# Minibinder design against a bacterial nuclear transport factor 2 family protein

The target is a nuclear transport factor 2 family protein from bacteria.

Target sequence: METMDSLTAATADLMHRFNQVFLQHDATTLSSMIAQDCVIEKINPAPDGDRCVGRDACIALWTEIATAPGTHFDLEETCAMGNRAIIRWRFWSNEGTSIRGVNLMRVRDGLIVEAMGYVKGA

Starting minibinder: GVKIILLDDEKDEYIKKLKNKYKKILKKLSDEDDYIIIIFKAKKEDDELKKKIEKLMKKYGINGYIITRNEKGEVYVILIKREKKKKKKKR

Structure prediction before any mutation:
């Protein structure tokens, strides 16, 4: 644990704050976390997922997800290494069904620049 | 508020869905900010579309976009710009 460097610690802290957006259904802090050139690759539709480019588009997408009524996330693991992180999650729909997935995250200068989403297949 | 610019026929039902969806989402973000969105249908996701998106972003000073698809696989683009409101106010 004392082998975690300052970059890894900063990435982990940013991921913790990012995760709170979805755990608390409160997207108001996203504005301080997202780089101007941020890119999201969505988990759907197959095979490639929709593409979301730029800060304001990424904030809009994550706001939709964080504030969708009747849904919630269970976080399974957040693992940071340098300027990258993996967030493993389970998402519960408002109908009580769930899917499991992973986000491959990249950060730069305390801001999220990349989030690539993948889900377990059928 | 949210200002919407439609580049295609507003009778397209999926454009109508996207318009309503993004009005709701952007309304949640802040009473302090205005948003401009531009929505259009594309023939396909190719280099011609990338050039069109780049031109529109330059023309309107926009820095973000989403490419999405309806159930038929038809391609739609939403361009999003945040404009900070003047902080004043009211009284």
């Amino acid at each position: 644990m004392e082998t975690m460097d300052s970059l890894t610690a900063a990435t982990a802290d940013l991921m913790h704050r990012f995760n709170q957006v979805f755990l608390q259904h409160d997207a108001t802090t996203l504005s301080s976390m997202i780089a101007q050139d941020c890119v999201i690759e969505k988990i759907n539709p197959a095979p490639d997922g929709d593409r979301c480019v730029g800060r304001d588009a990424c904030i809009a997408l994550w706001t939709e997800i964080a504030t969708a009524p009747g849904t919630h996330f269970d976080l399974e693991e957040t693992c940071a290494m340098g300027n990258r992180a993996i967030i493993r999650w389970r998402f519960w729909s408002n109908e009580g069904t769930s899917i499991r997935g992973v986000n491959l995250m990249r950060v730069r200068d305390g801001l999220i620049v990349e989030a690539m989403g993948y889900v377990k297949g059928a | 508020g949210v200002k919407i610019i439609l580049l295609d026929d507003e009778k397209d039902e999926y454009i109508k869905k996207l318009k309503n969806k993004y009005k709701k989402i952007l309304k949640k973000l802040s009473d302090e900010d205005d948003y401009i969105i531009i929505i259009f249908k594309a023939k396909k996701e190719d280099d011609e579309l990338k050039k069109k998106i780049e031109k529109l972003m330059k023309k309107y000073g926009i820095n973000g976009y989403i490419i999405t698809r309806n159930e038929k696989g038809e391609v739609y683009v939403i361009l999003i710009k945040r404009e900070k409101k003047k902080k004043k106010k009211k009284r």

All structures and binding changes described here are computational predictions rather than measurements.

## 1. Ile25 to leucine

With leucine in place of Ile25, in the binder's first helix, computed binding goes down. Both side chains rest against Ala60, Thr63 and Glu64 on a target helix, so the contacts alone do not explain the drop. Isoleucine branches closer to the backbone and may fit this surface more closely. The starting design remains the parent sequence.

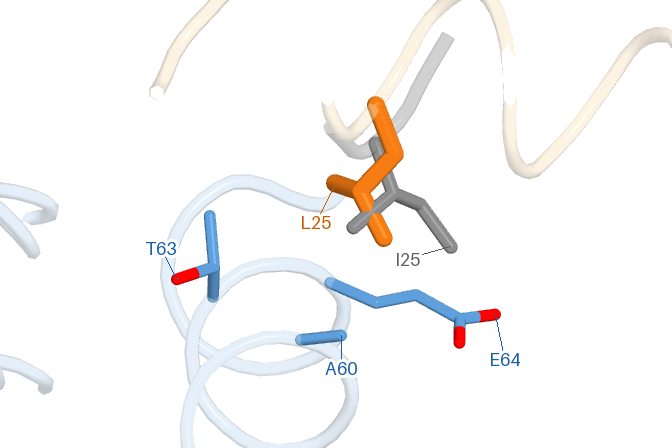
Leucine in place of binder Ile25 beside target Ala60, Thr63 and Glu64, with the old side chain gray, the new one orange and target residues blue. Only one of the repeated predictions is pictured each time, with dashes for its possible hydrogen bonds; the text goes by what most predictions agree on, which may be fewer bonds.

## 2. Tyr65 to isoleucine

Isoleucine in place of Tyr65, on the binder's third strand, is predicted to weaken binding greatly. The tyrosine pairs backbone to backbone with the target's Val53 and also packs against it. The variant cannot be placed on the target with confidence. Isoleucine generally suits strands, so the loss of the broad aromatic ring is a likelier cause than poor backbone preference. Tyr65 stays.

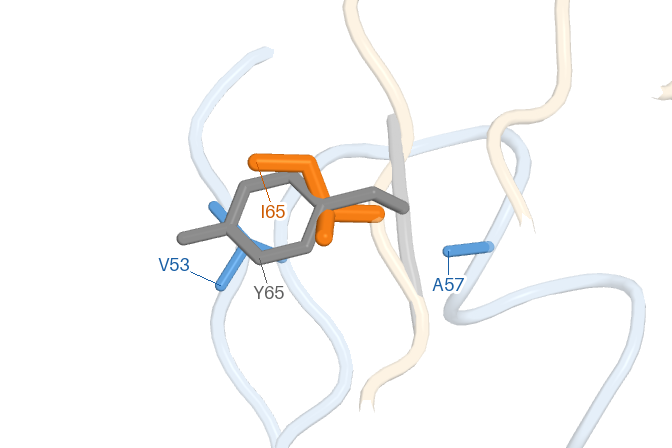
Isoleucine in place of binder Tyr65, with target Val53 and Ala57.

## 3. Lys21 to tyrosine

The variant with tyrosine in place of Lys21 underperforms in silico by a wide margin. From the binder's first helix, the lysine lies against the target's Glu64 and forms a salt bridge with it. Tyrosine has no positive charge to offer, which may be why the model finds no reliable binding arrangement. The swap is dropped.

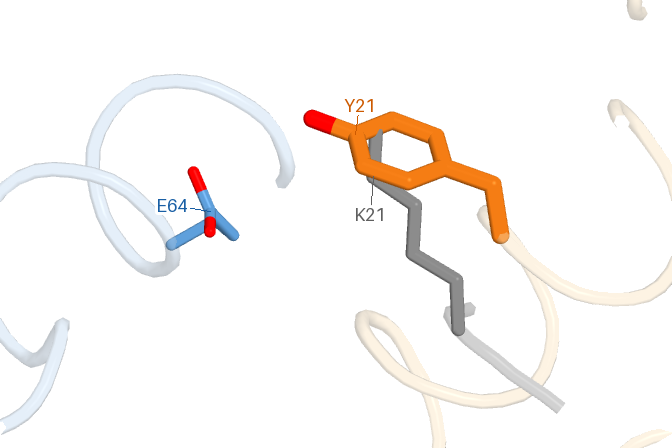
Tyrosine in place of binder Lys21, with target Glu64.

## 4. Tyr65 to leucine

Leucine in place of Tyr65 is expected to reduce affinity, though less severely than isoleucine. It keeps both the backbone hydrogen bonding and the packing with the target's Val53. Since neither aliphatic residue matches tyrosine, the larger, flatter side chain probably contributes something of its own, perhaps by covering the valine or supporting the binder's fold. The parent sequence is unchanged.

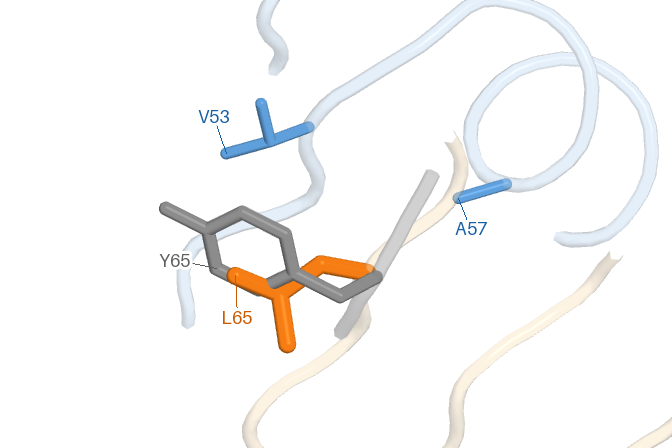
Leucine in place of binder Tyr65, with target Val53 and Ala57.

## 5. Leu26 to glutamine

Glutamine in place of Leu26 leaves computed binding about level. The leucine, in the binder's first helix, only grazes the target's Ala60, and glutamine makes no lasting contact. Elsewhere, binder Ile25 loses its packing on target Ala60 and Thr63, while binder Lys28 gains a hydrogen bond to the backbone of target Thr67 and binder Arg82 settles against target Asp56. These shifts may offset one another. The swap is not kept.

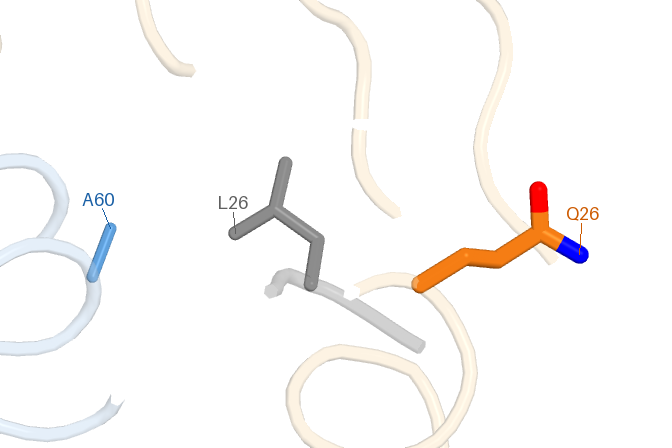
Glutamine in place of binder Leu26, with target Ala60.

## 6. Ile66 to threonine

Threonine in place of Ile66, on the binder's third strand, is predicted to strengthen binding. Isoleucine packs against the target's Cys52 and Ala57. Threonine keeps the Cys52 contact, gives up Ala57 and forms a hydrogen bond with target Lys42. Next door, binder Ile67 gains a backbone hydrogen bond to that lysine and packs against target Asp50.

There are apparent costs: hydrogen bonds from binder Asn63 to target Gln36 and from binder Thr68 to target Asp50 disappear, and the binder's Glu45 comes near the similarly charged Asp50. Threonine retains the branching that suits a strand, and its smaller, more polar side chain may sit better beside these charged target residues. This variant becomes the parent sequence.

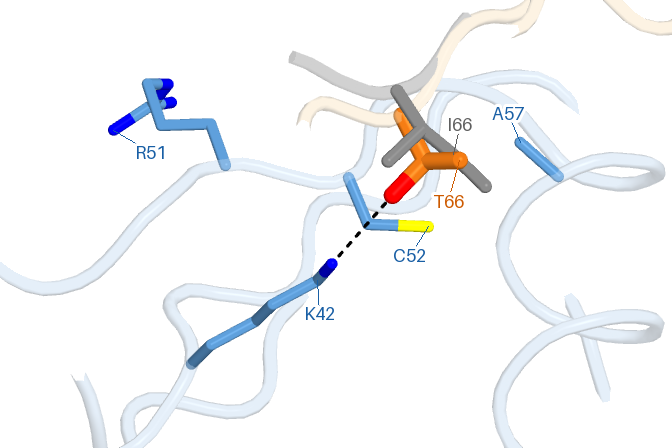
Threonine in place of binder Ile66, with target Lys42, Arg51, Cys52 and Ala57.

## 7. Asn63 to serine

With serine in place of Asn63, predicted affinity is essentially unchanged. In the parent sequence, this third-strand residue only brushes the target's Gln36, Val53 and Gly54, and serine is just as loosely placed near Val53, Gly54 and Asp56.

Binder Thr66 and Ile67 lose their hydrogen bonds to target Lys42, binder Thr68 regains its bond to target Asp50, and binder Glu45 moves clear of that aspartate. The level outcome suggests that these two arrangements are worth about the same. Asn63 is retained.

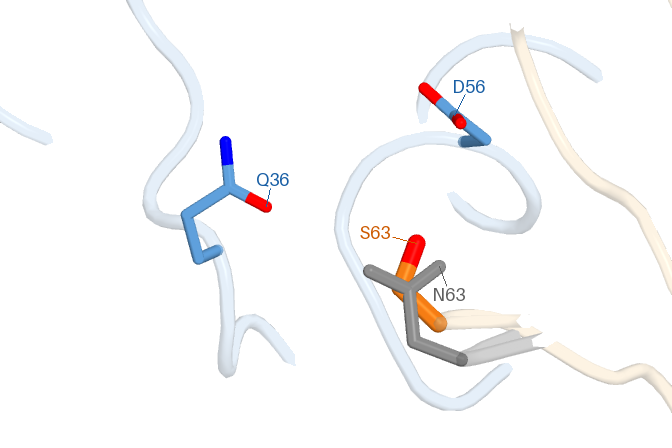
Serine in place of binder Asn63, with target Gln36 and Asp56.

## 8. Tyr22 to glutamate

Computed binding goes down sharply with glutamate in place of Tyr22. The tyrosine, in the binder's first helix, makes only glancing contact with the target's Ala60. Glutamate brings a negative charge close to target Glu64, and the hydrogen bonds to target Lys42 are lost, although binder Arg69 gains a backbone bond to target Asp50. Charge repulsion is a plausible contributor, and removing the ring may also loosen the binder's own packing. The swap is discarded.

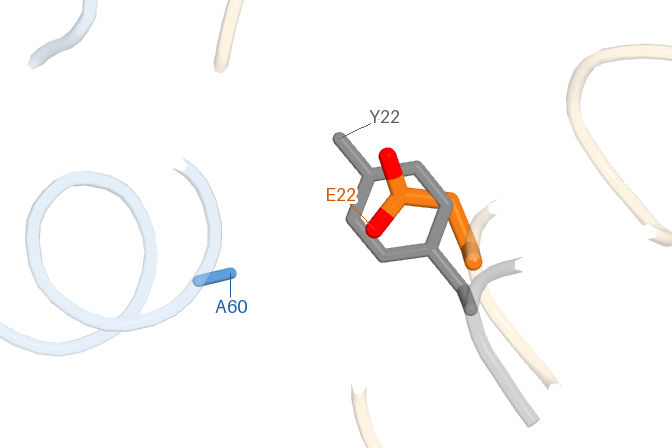
Glutamate in place of binder Tyr22, with target Ala60.

## 9. Ile15 to methionine

Methionine in place of Ile15 outperforms the parent sequence in silico. Neither side chain, at this position in the binder's first helix, makes sustained contact with the target, so the contacts do not account for the gain. Methionine is flexible and well suited to helices, and an indirect effect on the fold is possible. The parent sequence now carries Met15 and Thr66.

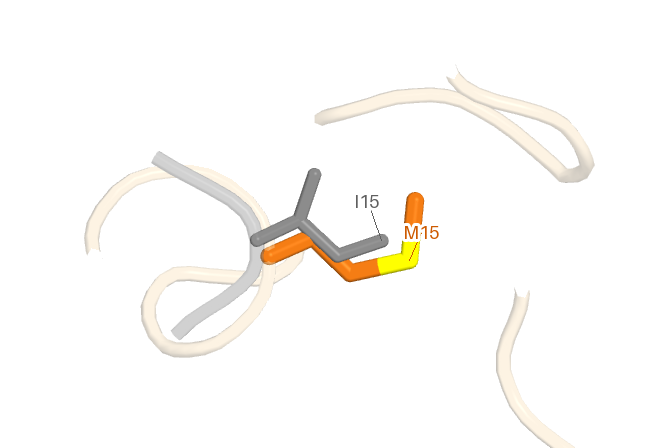
Methionine in place of binder Ile15, with no target residue close enough to be drawn.

## 10. Tyr22 to histidine

Histidine in place of Tyr22 is expected to reduce affinity. The faint contact with target Ala60 disappears, as do binder Leu29's packing on target Ile59 and binder Thr66's hydrogen bond to target Lys42. Gains elsewhere, including a salt bridge from binder Arg82 to target Asp56, do not compensate.

Histidine carries no negative charge, so repulsion cannot explain both results at this position. Tyrosine may help hold the binder's helix in place, with glutamate's charge adding a further penalty. Tyr22 stays.

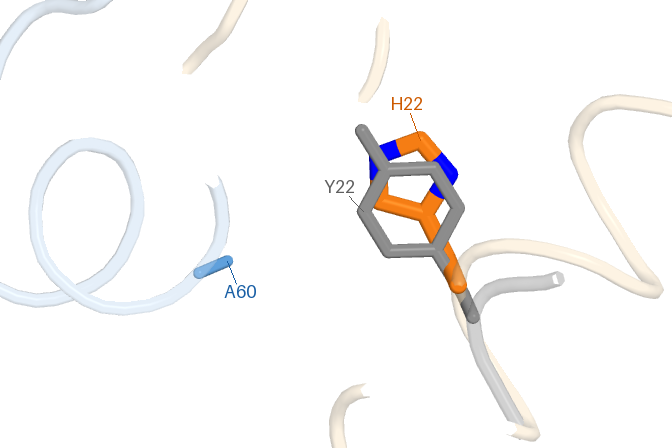
Histidine in place of binder Tyr22, with target Ala60.

## 11. Arg69 to lysine

The variant with lysine in place of Arg69 underperforms in silico. From the binder's third strand, arginine packs against Pro45 and Asp50 in a target loop and forms a salt bridge with the aspartate. Lysine hardly reaches Asp50, and the binder's hydrogen bonds to target Lys42 also go, while binder Thr68 and Arg82 gain polar contacts.

Positive charge alone seems insufficient here. Arginine's longer reach and flat guanidinium group probably suit the loop better, and it remains in the parent sequence.

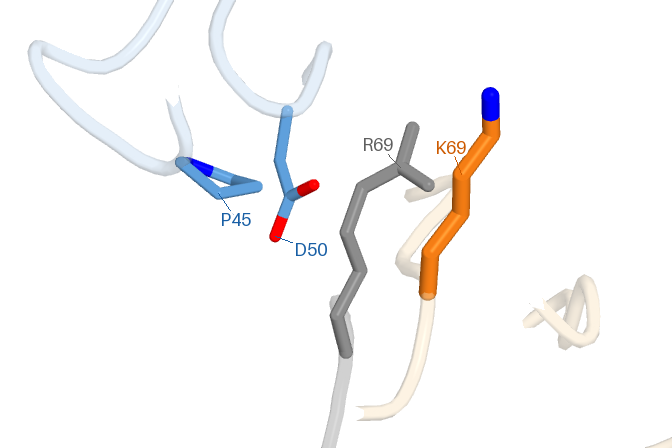
Lysine in place of binder Arg69, with target Pro45 and Asp50.

## 12. Ile25 to leucine, with Met15 and Thr66

Leucine in place of Ile25, now in the updated parent sequence, is again predicted to weaken binding. It still touches the target's Ala60, Thr63 and Glu64. Binder Lys28 stops packing against target Thr67, while binder Arg82 starts packing against target Asp56. The same outcome in both backgrounds supports a preference for isoleucine's shape, and the swap is left out.

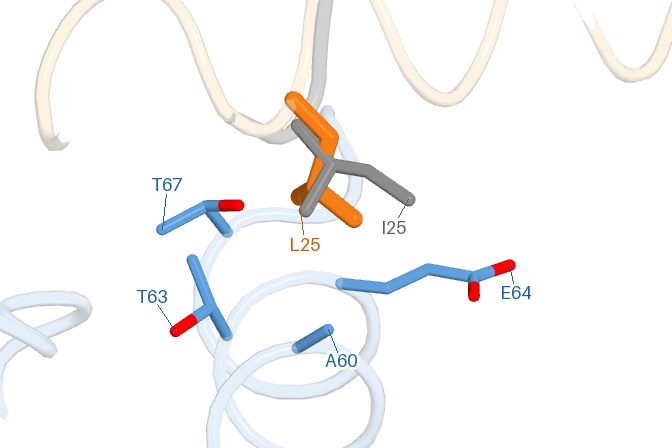
Leucine in place of binder Ile25, with target Ala60, Thr63, Glu64 and Thr67.

## 13. Lys21 to proline

Proline in place of Lys21 sends computed binding down steeply. The packing and salt bridge with the target's Glu64 both vanish, and binder Lys28 loses its packing on target Thr67. Proline lacks a backbone amide hydrogen and may distort the helix. However, tyrosine also causes a large predicted loss here, which points to the missing lysine as a shared cause. Lys21 is kept.

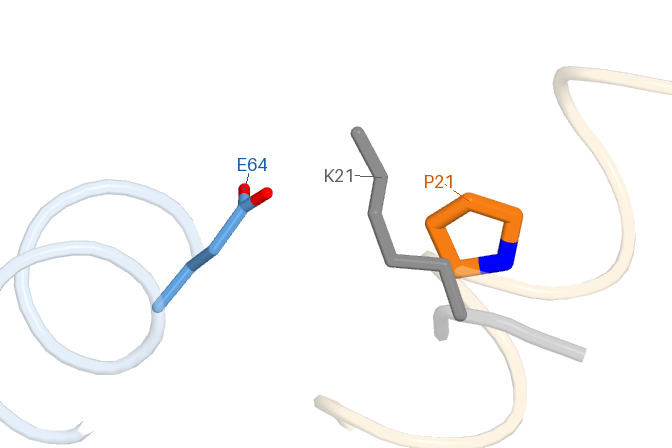
Proline in place of binder Lys21, with target Glu64.

## 14. Gly64 to serine

Serine in place of Gly64, on the binder's third strand, is expected to enhance affinity. Glycine only skims the target's Val53, Gly54 and Ala57. Serine packs against Gly54, Asp56 and Ala57 and forms a hydrogen bond with the Ala57 backbone. Backbone groups at the start of a helix often lack partners, so a small hydroxyl side chain plausibly suits this part of the target.

Binder Lys28 also gains packing on target Thr63, and binder Thr68 and Arg69 form hydrogen bonds with target Asp50 as binder Glu45 moves away from it. The bonds to target Lys42 are lost, suggesting that they are dispensable. Ser64 joins Met15 and Thr66 in the parent sequence.

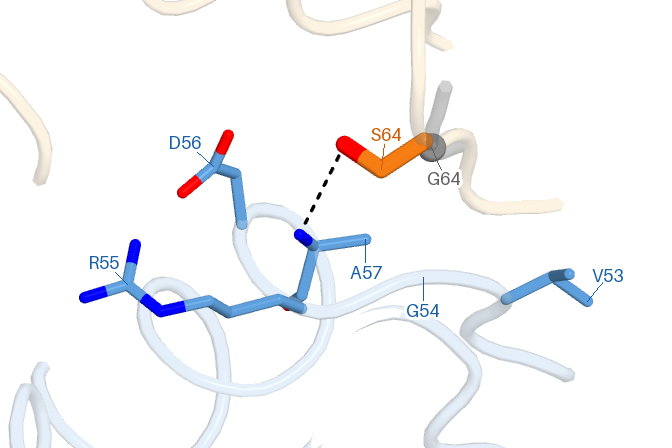
Serine in place of binder Gly64, with target Val53, Gly54, Arg55, Asp56 and Ala57.

## 15. Glu13 to proline

Proline in place of Glu13 makes no appreciable difference to computed binding. Neither residue has a persistent contact with the target. The position lies early in the binder's first helix, where proline is often better tolerated than in the middle. The swap is not carried forward.

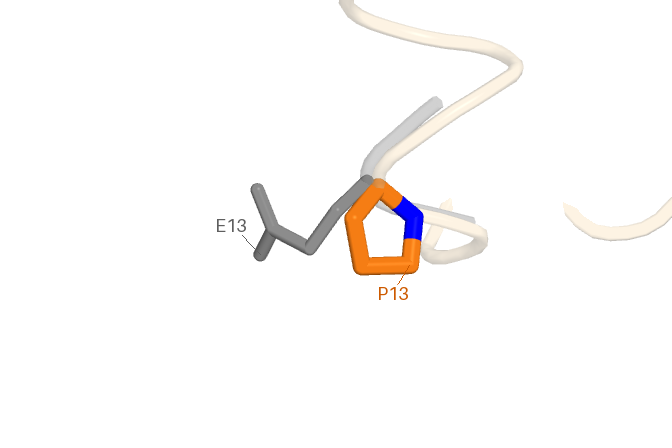
Proline in place of binder Glu13, with no target residue close enough to be drawn.

## 16. Ile25 to glutamine

With glutamine in place of Ile25, computed binding goes down. Glutamine still packs against the target's Ala60 and Glu64 and adds a hydrogen bond to Glu64, but it loses Thr63. Binder Lys21 meanwhile loses its packing and salt bridge with Glu64, and binder Lys28 no longer rests on Thr63.

The new hydrogen bond may come at the expense of a more useful charge pair. Together with the leucine results, this suggests that the site prefers isoleucine's particular hydrophobic shape. The parent sequence stands.

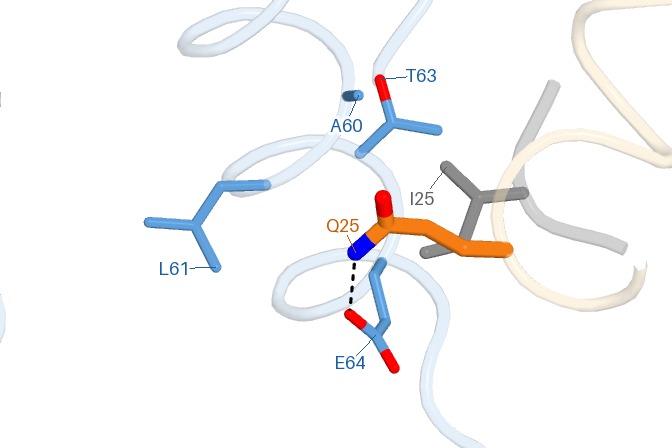
Glutamine in place of binder Ile25, with target Ala60, Leu61, Thr63 and Glu64.

## The final design and what the target favors

The best design carries methionine in place of Ile15, serine in place of Gly64 and threonine in place of Ile66. It outperforms the starting design in silico by a large margin, and its interface is predicted with confidence.

Final sequence: GVKIILLDDEKDEYMKKLKNKYKKILKKLSDEDDYIIIIFKAKKEDDELKKKIEKLMKKYGINSYTITRNEKGEVYVILIKREKKKKKKKR

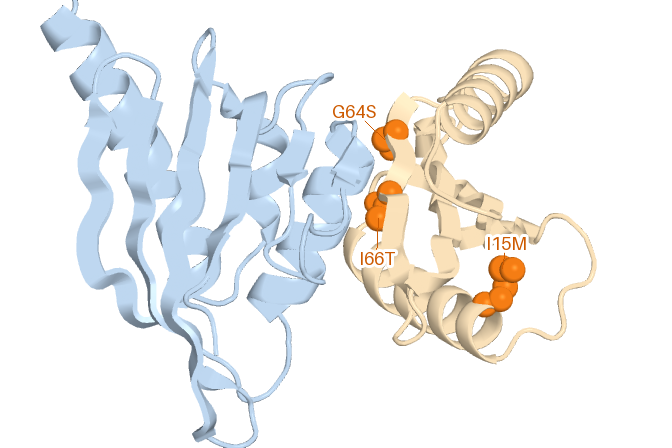
The final complex, with the target pale blue, the binder pale orange and side chains that differ from the start shown as orange spheres.

Against the target's helix, the predictions favor lysine at binder position 21 to pair with Glu64, and isoleucine at 25 to cover Ala60, Thr63 and Glu64. Binder Lys28 contacts target Thr63 and Thr67, binder Leu29 rests on target Ile59, and binder Ile80 and Arg82 meet target Asp56, although none of these binder positions is varied here.

Along the target's strand, the binder pairs its backbone through Tyr65 and Ile67 with target Val53 and Arg51. The favored binder side chains are a small hydrogen-bonding serine at 64, aromatic tyrosine at 65, threonine at 66 against target Cys52, and arginine at 69 by target Pro45 and Asp50, with binder Thr68 also engaging the aspartate. Methionine at 15 and tyrosine at 22 are preferred despite little or no direct contact.

The predictions argue against removing the binder's Lys21, placing negative charge near the target's Glu64, or trading the binder's Tyr65 for an aliphatic residue. They also disfavor the seemingly conservative swaps of leucine at binder position 25 and lysine at 69, where shape appears to matter as well as hydrophobicity or charge.